The target is the UPF0047 protein MJ1081 from Methanocaldococcus jannaschii. Its site spans helices, loops and short stretches of strand, mixing hydrophobic surface with charged side chains.

Target sequence: MLVIKMLFKYQIKTNKREELVDITPYIISAISESKVKDGIAVIYVPHTTAGITINENADPSVKHDIINFLSHLIPKNWNFTHLEGNSDAHIKSSLVGCSQTIIIKDGKPLLGTWQGIFFAEFDGPRRREFYVKIIGDK

The binder is an antibody Fv with a heavy chain (HC) and a light chain (LC), starting from: VH: QVQLVQSGAEVKKPGASVKVSCKASGYIFIAYYMHWVRQAPGQGLEWMGYIYPLKGAAKYNEKFRGKATMTSDTSASTAYMELSSLRSDDTAVYYCARLYTPVDLLDYWGQGTTVTVSS VL: DIVMTQSPSTLSASVGDRVTITCKASQDIDTDLAWYQQKPGKAPKLLISDADTLQSGVPSRFSGSGSGTEFTLTISSLQPDDFATYFCQQKYSLPFTFGQGTKLEIK

Folding the sequences together gives this model.
């Protein structure tokens, strides 16, 4: 009886205080290794200052616009009381969310043409981790 | 071992077309964009666009829209770039490349394909 | 399109020299800049990613710095193998664009 891996842990290094990192290749690899043809994958970030979002991975300017406008909307310097001084990162993490669910079809993530899966860093640079949990039909 | 192996040199007349191939090995072909870059004789490098094999969709530098067509064959792990209505100023070396990503921080480049367009 | 301007276009130097090549972007590109080395008849080789991150297998005499609109590539002690053409490339937005190149020649 084969044991097929359905929970994957990945580590990445972020290089900026705030950035979106395209992690789609990790999800494709996890689905391939799981051998699941149809099902779902849950992408989960166990960090309070990071998140997961799905958006355009074709032109990098889109991810720059997202990060820059979030930084404008929720500035680091405001009348926050958290002693670490990173309340903006916690708020951005809460707005973006710490998980995404995608559909697996024909052994691939069911994504729109230019959709990518991004790890959202709001308090880097850091070594970060995320999980991919795969649940096959049947 | 990631490798990108391109098809051989081509000599064409103006008005013809050419299709350059780039065979990839050593990685999950659909997981990564395949970029095309050209270099005219004695000139710098120009990014032409890419193909995303997962979706079979391409993005082009506007300069090459209508000139270049980028496709892929996932069963052969091969990317293609076709140049149409060739002119003498299409004479260049054409590279395929898999540019660095968070999954793999290394670039991988094909050896280049020389296309010469002369009457 | 983001225009990348390198200087100088040609640089003559001797083995052991410290050389610096600069690259200016027509707009703020944060740190989304790569440096490439190219020898005649060969594909470009990535040296530096993200403005300052040295690629595996690249000698430590190479370093990169800068952010925003101005970037530099430095070779601290020039070796015979370093005579080549160097390109910067922005990866901030499509279309990706290269600088015109800097040819590093032996004096």
């Amino acid at each position: 009886m084969l044991v097929i891996k359905m929970l994957f842990k990945y580590q990445i290094k972020t290089n900026k205080r705030e950035e979106l990192v395209d992690i789609t290749p990790y999800i494709i690899s996890a689905i391939s290794e799981s051998k699941v043809k149809d099902g779902i994958a849950v992408i989960y970030v166990p960090h309070t200052t990071a998140g997961i979002t799905i958006n355009e991975n074709a032109d990098p300017s889109v991810k720059h616009d997202i990060i820059n406008f979030l930084s404008h909307l929720i500035p680091k310097n405001w009348n926050f009381t958290h002693l670490e001084g990173n309340s903006d990162a916690h708020i951005k993490s809460s707005l973006v969310g710490c998980s995404q669910t995608i559909i697996i079809k024909d052994g691939k993530p069911l994504l729109g043409t230019w959709q990518g899966i991004f790890f959202a860093e709001f308090d880097g640079p850091r070594r970060r981790e995320f999980y991919v949990k795969i649940i096959g039909d049947k | 071992q990631v490798q990108l192996v391109q098809s051989g040199a081509e000599v064409k007349k103006p008005g013809a077309s050419v299709k350059v191939s780039c065979k990839a090995s050593g990685y999950i072909f659909i997981a990564y964009y395949m970029h095309w870059v050209r270099q005219a004789p004695g000139q710098g490098l120009e990014w032409m666009g890419y193909i995303y094999p997962l979706k079979g969709a391409a993005k082009y530098n506007e300069k090459f829209r209508g000139k270049a067509t980028m496709t892929s064959d996932t069963s052969a792990s091969t990317a293609y770039m076709e140049l149409s209505s060739l002119r003498s100023d299409d004479t260049a070396v054409y590279y395929c490349a898999r540019l660095y990503t968070p999954v793999d921080l290394l670039d991988y480049w094909g050896q280049g394909t020389t296309v010469t367009v002369s009457s | 399109d983001i225009v990348m301007t390198q200087s100088p276009s040609t640089l003559s130097a001797s083995v052991g020299d410290r050389v610096t090549i600069t690259c200016k972007a027509s707009q703020d590109i944060d740190t989304d800049l790569a440096w490439y080395q190219q020898k005649p008849g060969k594909a470009p080789k990535l040296l530096i990613s993200d403005a300052d991150t040295l690629q595996s297998g690249v000698p430590s005499r190479f370093s990169g710095s800068g952010s925003g609109t101005e970037f530099t590539l430095t070779i601290s002690s020039l070796q015979p193998d370093d005579f080549a053409t160097y390109f910067c490339q922005q990866k901030y937005s499509l279309p990706f664009t290269f600088g015109q190149g800097t040819k590093l020649e032996i004096k």

Numbering is sequential along each chain; binder residues are marked HC or LC, and unmarked residues are the target's. All structures and outcomes are computed, with a predicted interface score standing in for experiment. Each candidate is built on and compared with the reference, the best design so far.

What follows from HC I28N and LC S93T, where the isoleucine rests on target Ser29 and the serine grazes Asp59, Pro60 and Ser61?

The candidate is level with the reference by the score and is set aside. LC Thr93 hydrogen-bonds to Asp59, but HC Asn28 only brushes target Ile28, and LC Tyr92 loses its backbone bond to Ser61. Gains and losses may cancel.

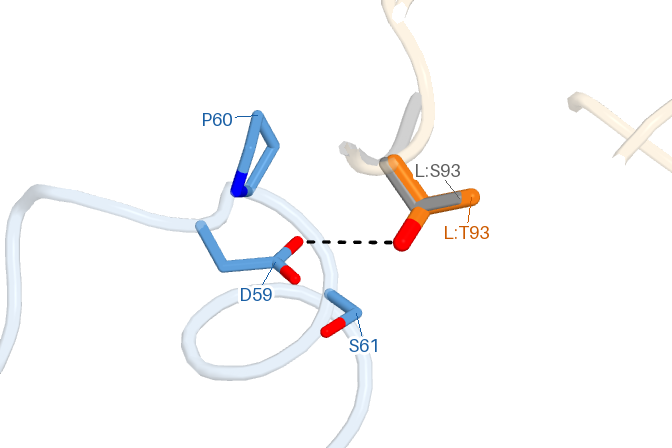
LC S93T beside Asp59, Pro60 and Ser61, with the old side chain gray, the new one orange and target residues blue. Dashes in these pictures mark polar contacts in a single prediction; the discussion ignores those that don't recur across predictions.

Now take HC I30A and V103I with LC T31D and Y92F. HC Ile30 contacts target Ile28 and Lys108, HC Val103 meets Pro25 and Tyr26, LC Thr31 grazes Lys16, and LC Tyr92 engages Ser61 and His64. How does this compare?

By the score it is inferior, so the reference stands. HC Ala30 loses steady contact, HC Ile103 shifts to Val21, and LC Phe92 still lies against His64. LC Asp31 forms a salt bridge to Lys16 as LC Asp30 loses its own. Hydrophobic contact may thus be surrendered merely to relocate a charge pair.

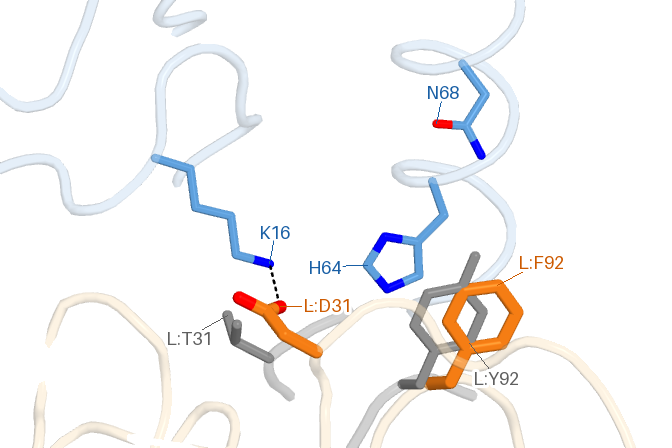
LC Y92F and T31D with target Lys16, His64 and Asn68.

HC Ile28 touches Ser29, while HC Lys55 bonds to the Leu111 backbone and leans on Thr113. What do HC I28T and K55F do?

They leave a candidate slightly inferior by the score, which is dropped. HC Thr28 makes only glancing contact, and HC Phe55 covers Leu111, Gly112 and Thr113 without a hydrogen bond. This stretch of backbone may prefer a polar partner.

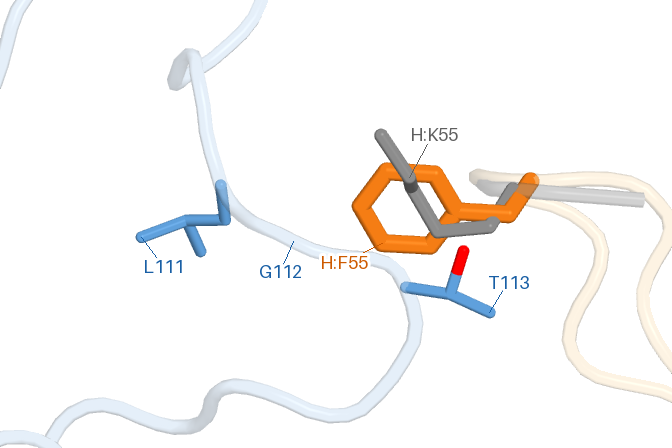
HC K55F with target Leu111, Gly112 and Thr113.

Suppose HC L54F, K55Q and G56D accompany LC K91Y. HC Leu54 meets Lys108 and Pro109, HC Lys55 bonds to Leu111, HC Gly56 has no steady partner, and LC Lys91 skims Pro60. What results?

This candidate is superior by the score and becomes the reference. HC Phe54 additionally reaches target Ile28 and Leu111, and HC Gln55 bonds to the backbone of Leu111, Gly112 and Trp114. HC Asp56 and LC Tyr91 add no contact. An amide both donates and accepts hydrogen bonds, which plausibly suits this loop, though no replacement is isolated.

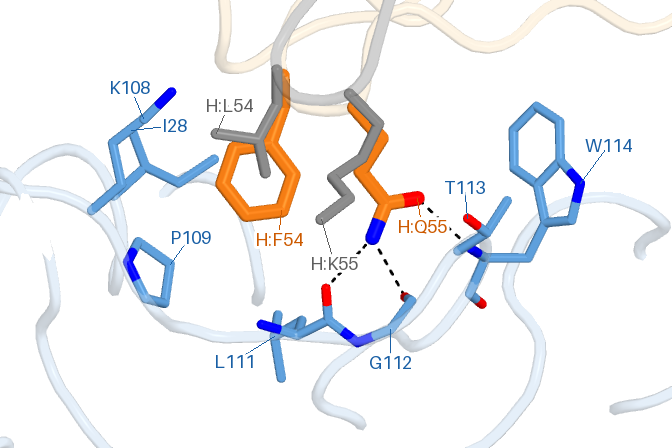
HC K55Q and L54F with target Ile28, Lys108, Pro109 and Leu111 through Trp114.

What about HC Y33K and P102L, given that the tyrosine touches and hydrogen-bonds to Asn57 and the proline has no steady contact in this reference?

Superior by the score, the pair is carried forward. HC Lys33 keeps the bond to the Asn57 backbone, and HC Leu102 reaches Val21. The added hydrophobic contact may help, as may a flexible donor in place of a ring.

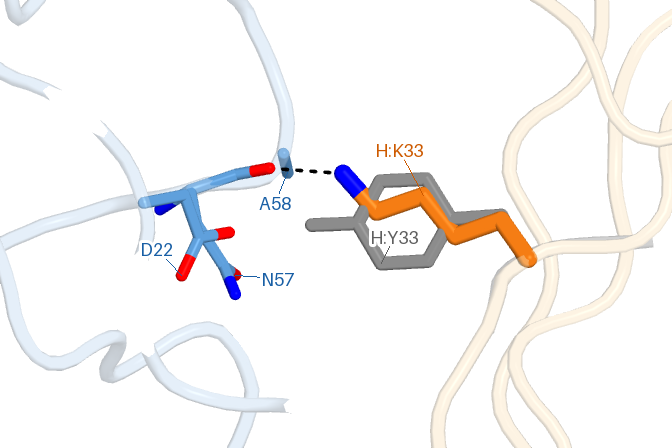
HC Y33K with target Asp22, Asn57 and Ala58.

HC Met34 has no lasting target contact, and HC Tyr100 only brushes Asn15. Do HC M34I and Y100D matter?

The result is slightly superior by the score, and both are kept. Neither new side chain steadily touches the target, so the effect is probably indirect. HC Thr101 gains packing and a backbone bond at Asp22, and HC Ile30 meets Lys108, while contacts with Val21 and Asn15 lapse elsewhere.

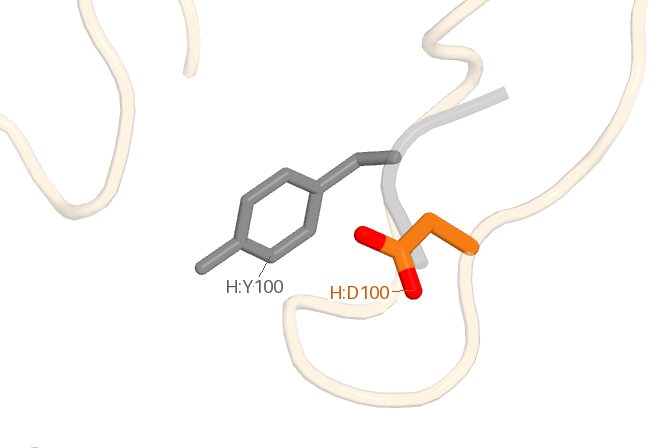
HC Y100D, with the old binder laid onto the new pose and no target residue near enough to draw.

HC Leu102 now rests on Tyr26, and LC Asp32 pairs with Lys16 and bonds to His64. How do HC L102N and LC D32E fare?

The score is about unchanged, and so the reference stays. HC Asn102 bonds through its backbone to Asn15, and LC Glu32 keeps the salt bridge. New light-chain contacts with Lys16 may offset the lost bond between HC Thr101 and Asp22.

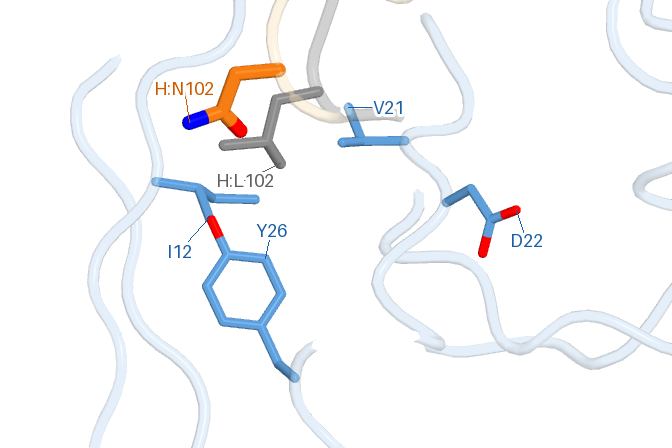
HC L102N with target Ile12, Val21, Asp22 and Tyr26.

What happens with HC A31F and LC L94H, where the alanine sits against target Pro25 and Ile28, and the leucine against Asp59 and Pro60?

The candidate is far inferior by the score and is discarded. Both positions keep their partners, and HC Phe31 adds Ser29, but HC Ile28 and HC Ile30 lose their packing. A bulky ring may push these neighbours away, although the histidine could share the blame.

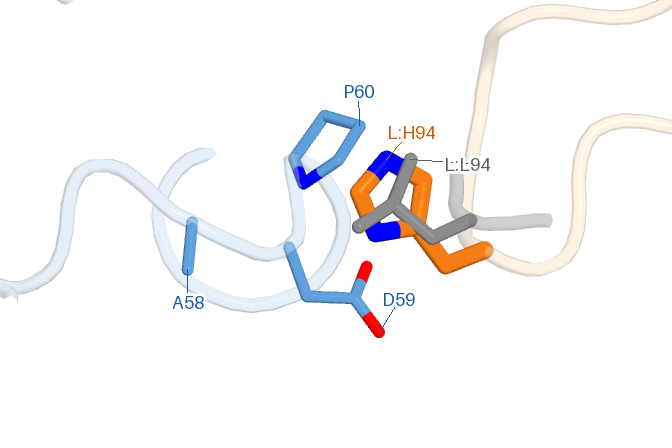
LC L94H with target Ala58, Asp59 and Pro60.

Consider HC Y52H and D104P with LC D32H and D50N. HC Tyr52 lies on Trp114, HC Asp104 pairs with Lys63, LC Asp32 engages Lys16 and His64, and LC Asp50 grazes Asn15 and Lys16. Where does this candidate stand?

It too is far inferior by the score and is not kept. LC His32 and LC Asn50 contact Lys16, but the salt bridges of the replaced aspartates are gone. HC His52 leaves Trp114, as does HC Tyr50. Lost charge pairing and lost aromatic packing are both plausible causes.

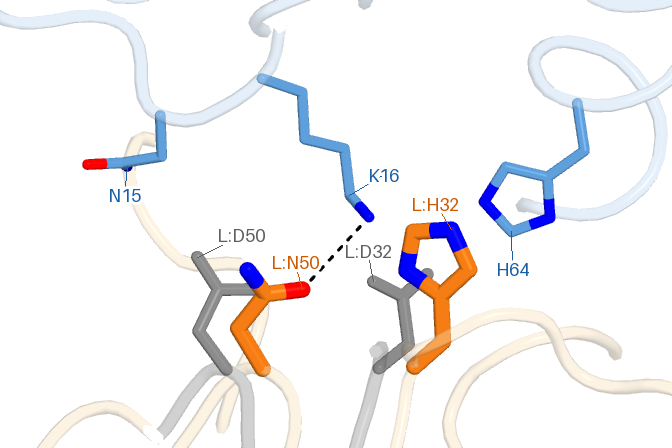
LC D32H and D50N with target Asn15, Lys16 and His64.

HC Tyr32 meets Pro25, HC Tyr52 meets Trp114, HC Phe54 covers target Ile28, Lys108, Pro109 and Leu111, and LC Phe96 skims Pro60. What comes of HC Y32M, Y52Q and F54E with LC F96Y?

The reference holds, as this set is far inferior by the score. LC Tyr96 settles against Pro60, but the new heavy-chain residues scarcely reach the target. Removing these rings probably strips away hydrophobic packing, and glutamate seems ill suited to a largely nonpolar patch.

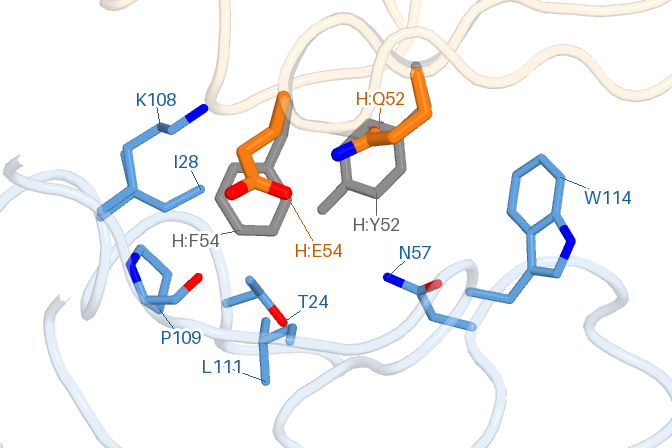
HC F54E and Y52Q with target residues including Ile28, Lys108, Pro109, Leu111 and Trp114.

What if HC L102N is paired with LC Y92F, when the leucine touches Tyr26 and the tyrosine lies on His64 and bonds to Asn68?

The pairing proves inferior by the score and is dropped. HC Asn102 hydrogen-bonds to Tyr26, LC Phe92 lacks the hydroxyl for Asn68, and HC Thr101 loses Asp22. Since HC L102N appeared in a level candidate, the cost may lie in the phenylalanine or the combination.

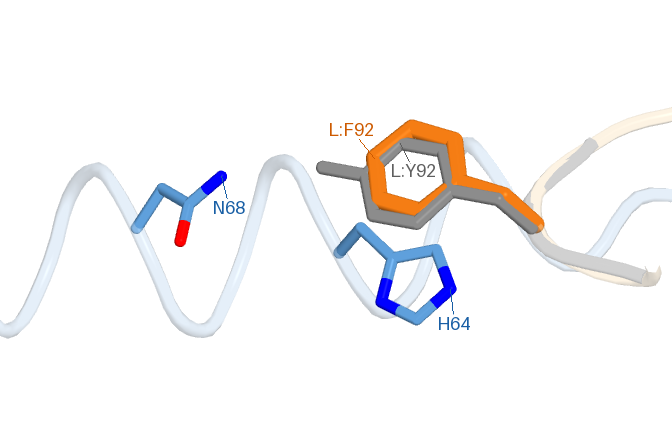
LC Y92F with target His64 and Asn68.

And if LC Y92F, again replacing the partner of His64 and Asn68, comes with HC F54L, replacing the ring on target Ile28, Lys108, Pro109 and Leu111?

Candidate and reference are comparable by the score, so nothing is adopted. HC Leu54 retains target Ile28 and Lys108, and LC Phe92 retains His64. The hydroxyl looks dispensable here, suggesting that the previous loss depends on the combination.

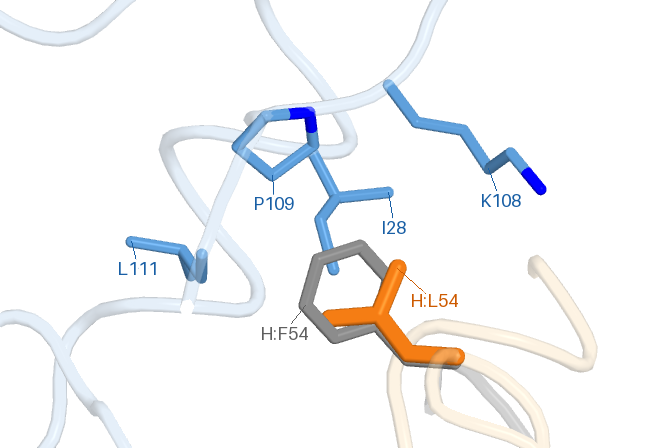
HC F54L with target Ile28, Lys108, Pro109 and Leu111.

How does HC F54L, at that same patch, fare alongside LC L94N, where the leucine contacts Asp59 and Pro60?

Again the score is level and the reference remains. HC Leu54 gives up Leu111, while LC Asn94 trades Pro60 for a bond to the Ala58 backbone. Leucine seems an adequate substitute for HC Phe54, so the earlier gain cannot simply be credited to that ring.

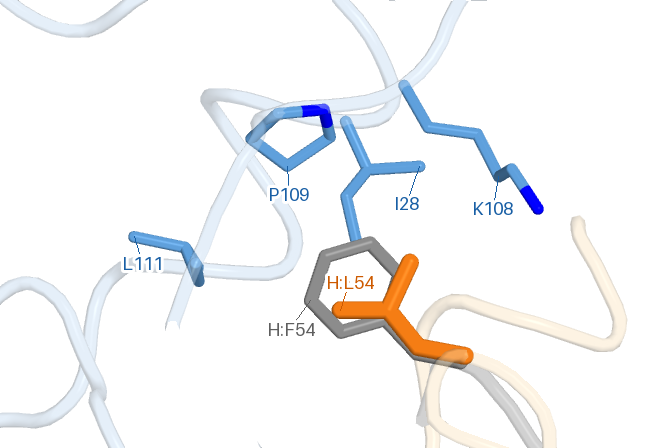
HC F54L beside target Ile28, Lys108, Pro109 and Leu111.

HC Tyr50 bonds to the Ala58 backbone and touches Trp114, LC Asp30 pairs with Lys16, LC Thr31 grazes it, and LC Tyr92 engages His64 and Asn68. What is the effect of HC Y50M with LC D30E, T31D and Y92Q?

These replacements are inferior by the score and are left behind. HC Met50 keeps packing but loses the hydrogen bond, LC Glu30 turns to Asn68, LC Asp31 takes over Lys16, and LC Gln92 stays against His64. Flexible side chains may support the interface less well than the tyrosines do.

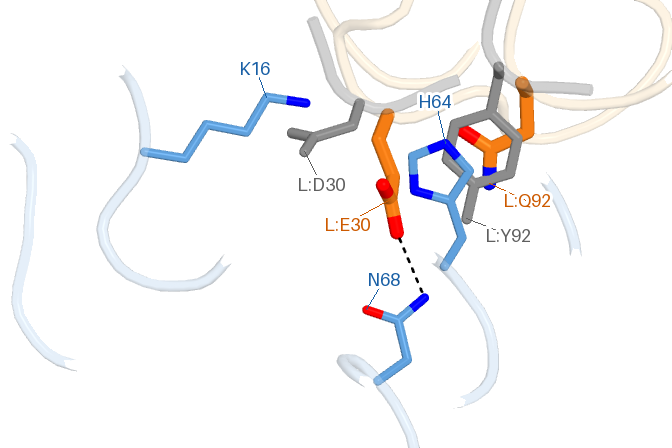
LC Y92Q and D30E with target Lys16, His64 and Asn68.

What of HC V103I, L105S and L106F with LC Y91H, where the valine brushes Asn15, the leucines lack steady contact, and the tyrosine skims Pro60 and His64?

By the score this is roughly a tie, and the reference is retained. The new heavy-chain residues have no steady partners, and LC His91 remains marginal. These positions probably tolerate change because they contribute little directly.

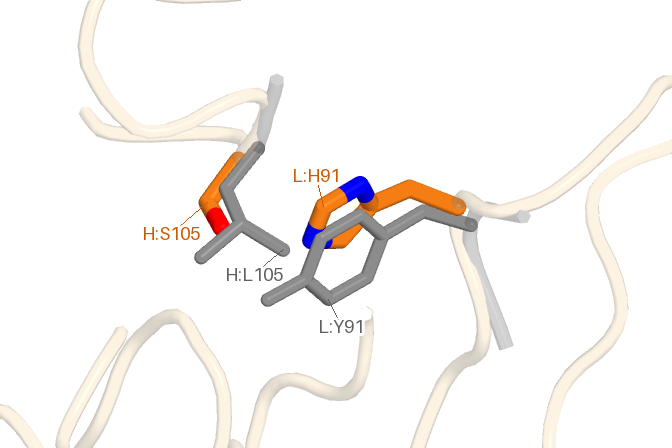
LC Y91H and HC L105S, with no target residue near enough to draw.

The best design overall carries HC Y33K, M34I, L54F, K55Q, G56D, Y100D and P102L with LC K91Y. It is far superior to the start by the score, and its interface is confidently predicted.

Final sequence: VH: QVQLVQSGAEVKKPGASVKVSCKASGYIFIAYKIHWVRQAPGQGLEWMGYIYPFQDAAKYNEKFRGKATMTSDTSASTAYMELSSLRSDDTAVYYCARLDTLVDLLDYWGQGTTVTVSS VL: DIVMTQSPSTLSASVGDRVTITCKASQDIDTDLAWYQQKPGKAPKLLISDADTLQSGVPSRFSGSGSGTEFTLTISSLQPDDFATYFCQQYYSLPFTFGQGTKLEIK

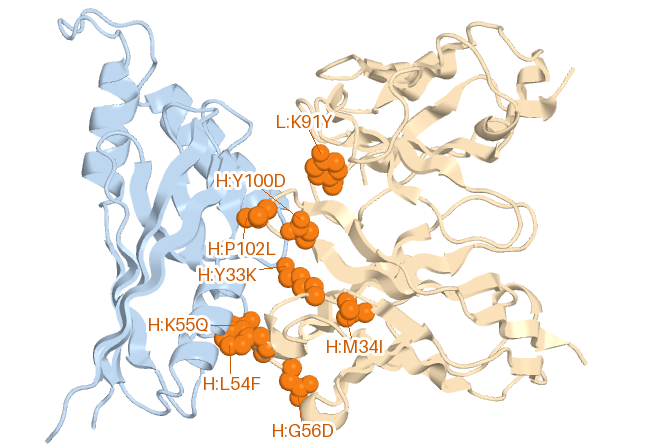
The final complex, with the target pale blue, the binder pale orange and side chains that differ from the start as orange spheres.

The predictions favor a hydrophobic heavy-chain surface: HC Ile30 and a small HC Ala31 near target Ile28, phenylalanine or leucine at HC 54, and HC Tyr50 and HC Tyr52 against Trp114. They favor polar partners for target backbone, with HC Gln55 at Gly112 and Trp114, HC Lys33 at Asn57 and HC Thr101 at Asp22, next to HC Leu102 on Tyr26. Acidic LC Asp30, LC Asp32 and HC Asp104 answer Lys16 and Lys63, while a ring at LC 92 covers His64 and the backbone at LC 94 holds Asp59. Because replacements come in groups, individual preferences remain inferences, but the predictions argue against bulk at HC 31, polar replacements at HC 52 and HC 54, and removal of the acids that pair with the target's lysines.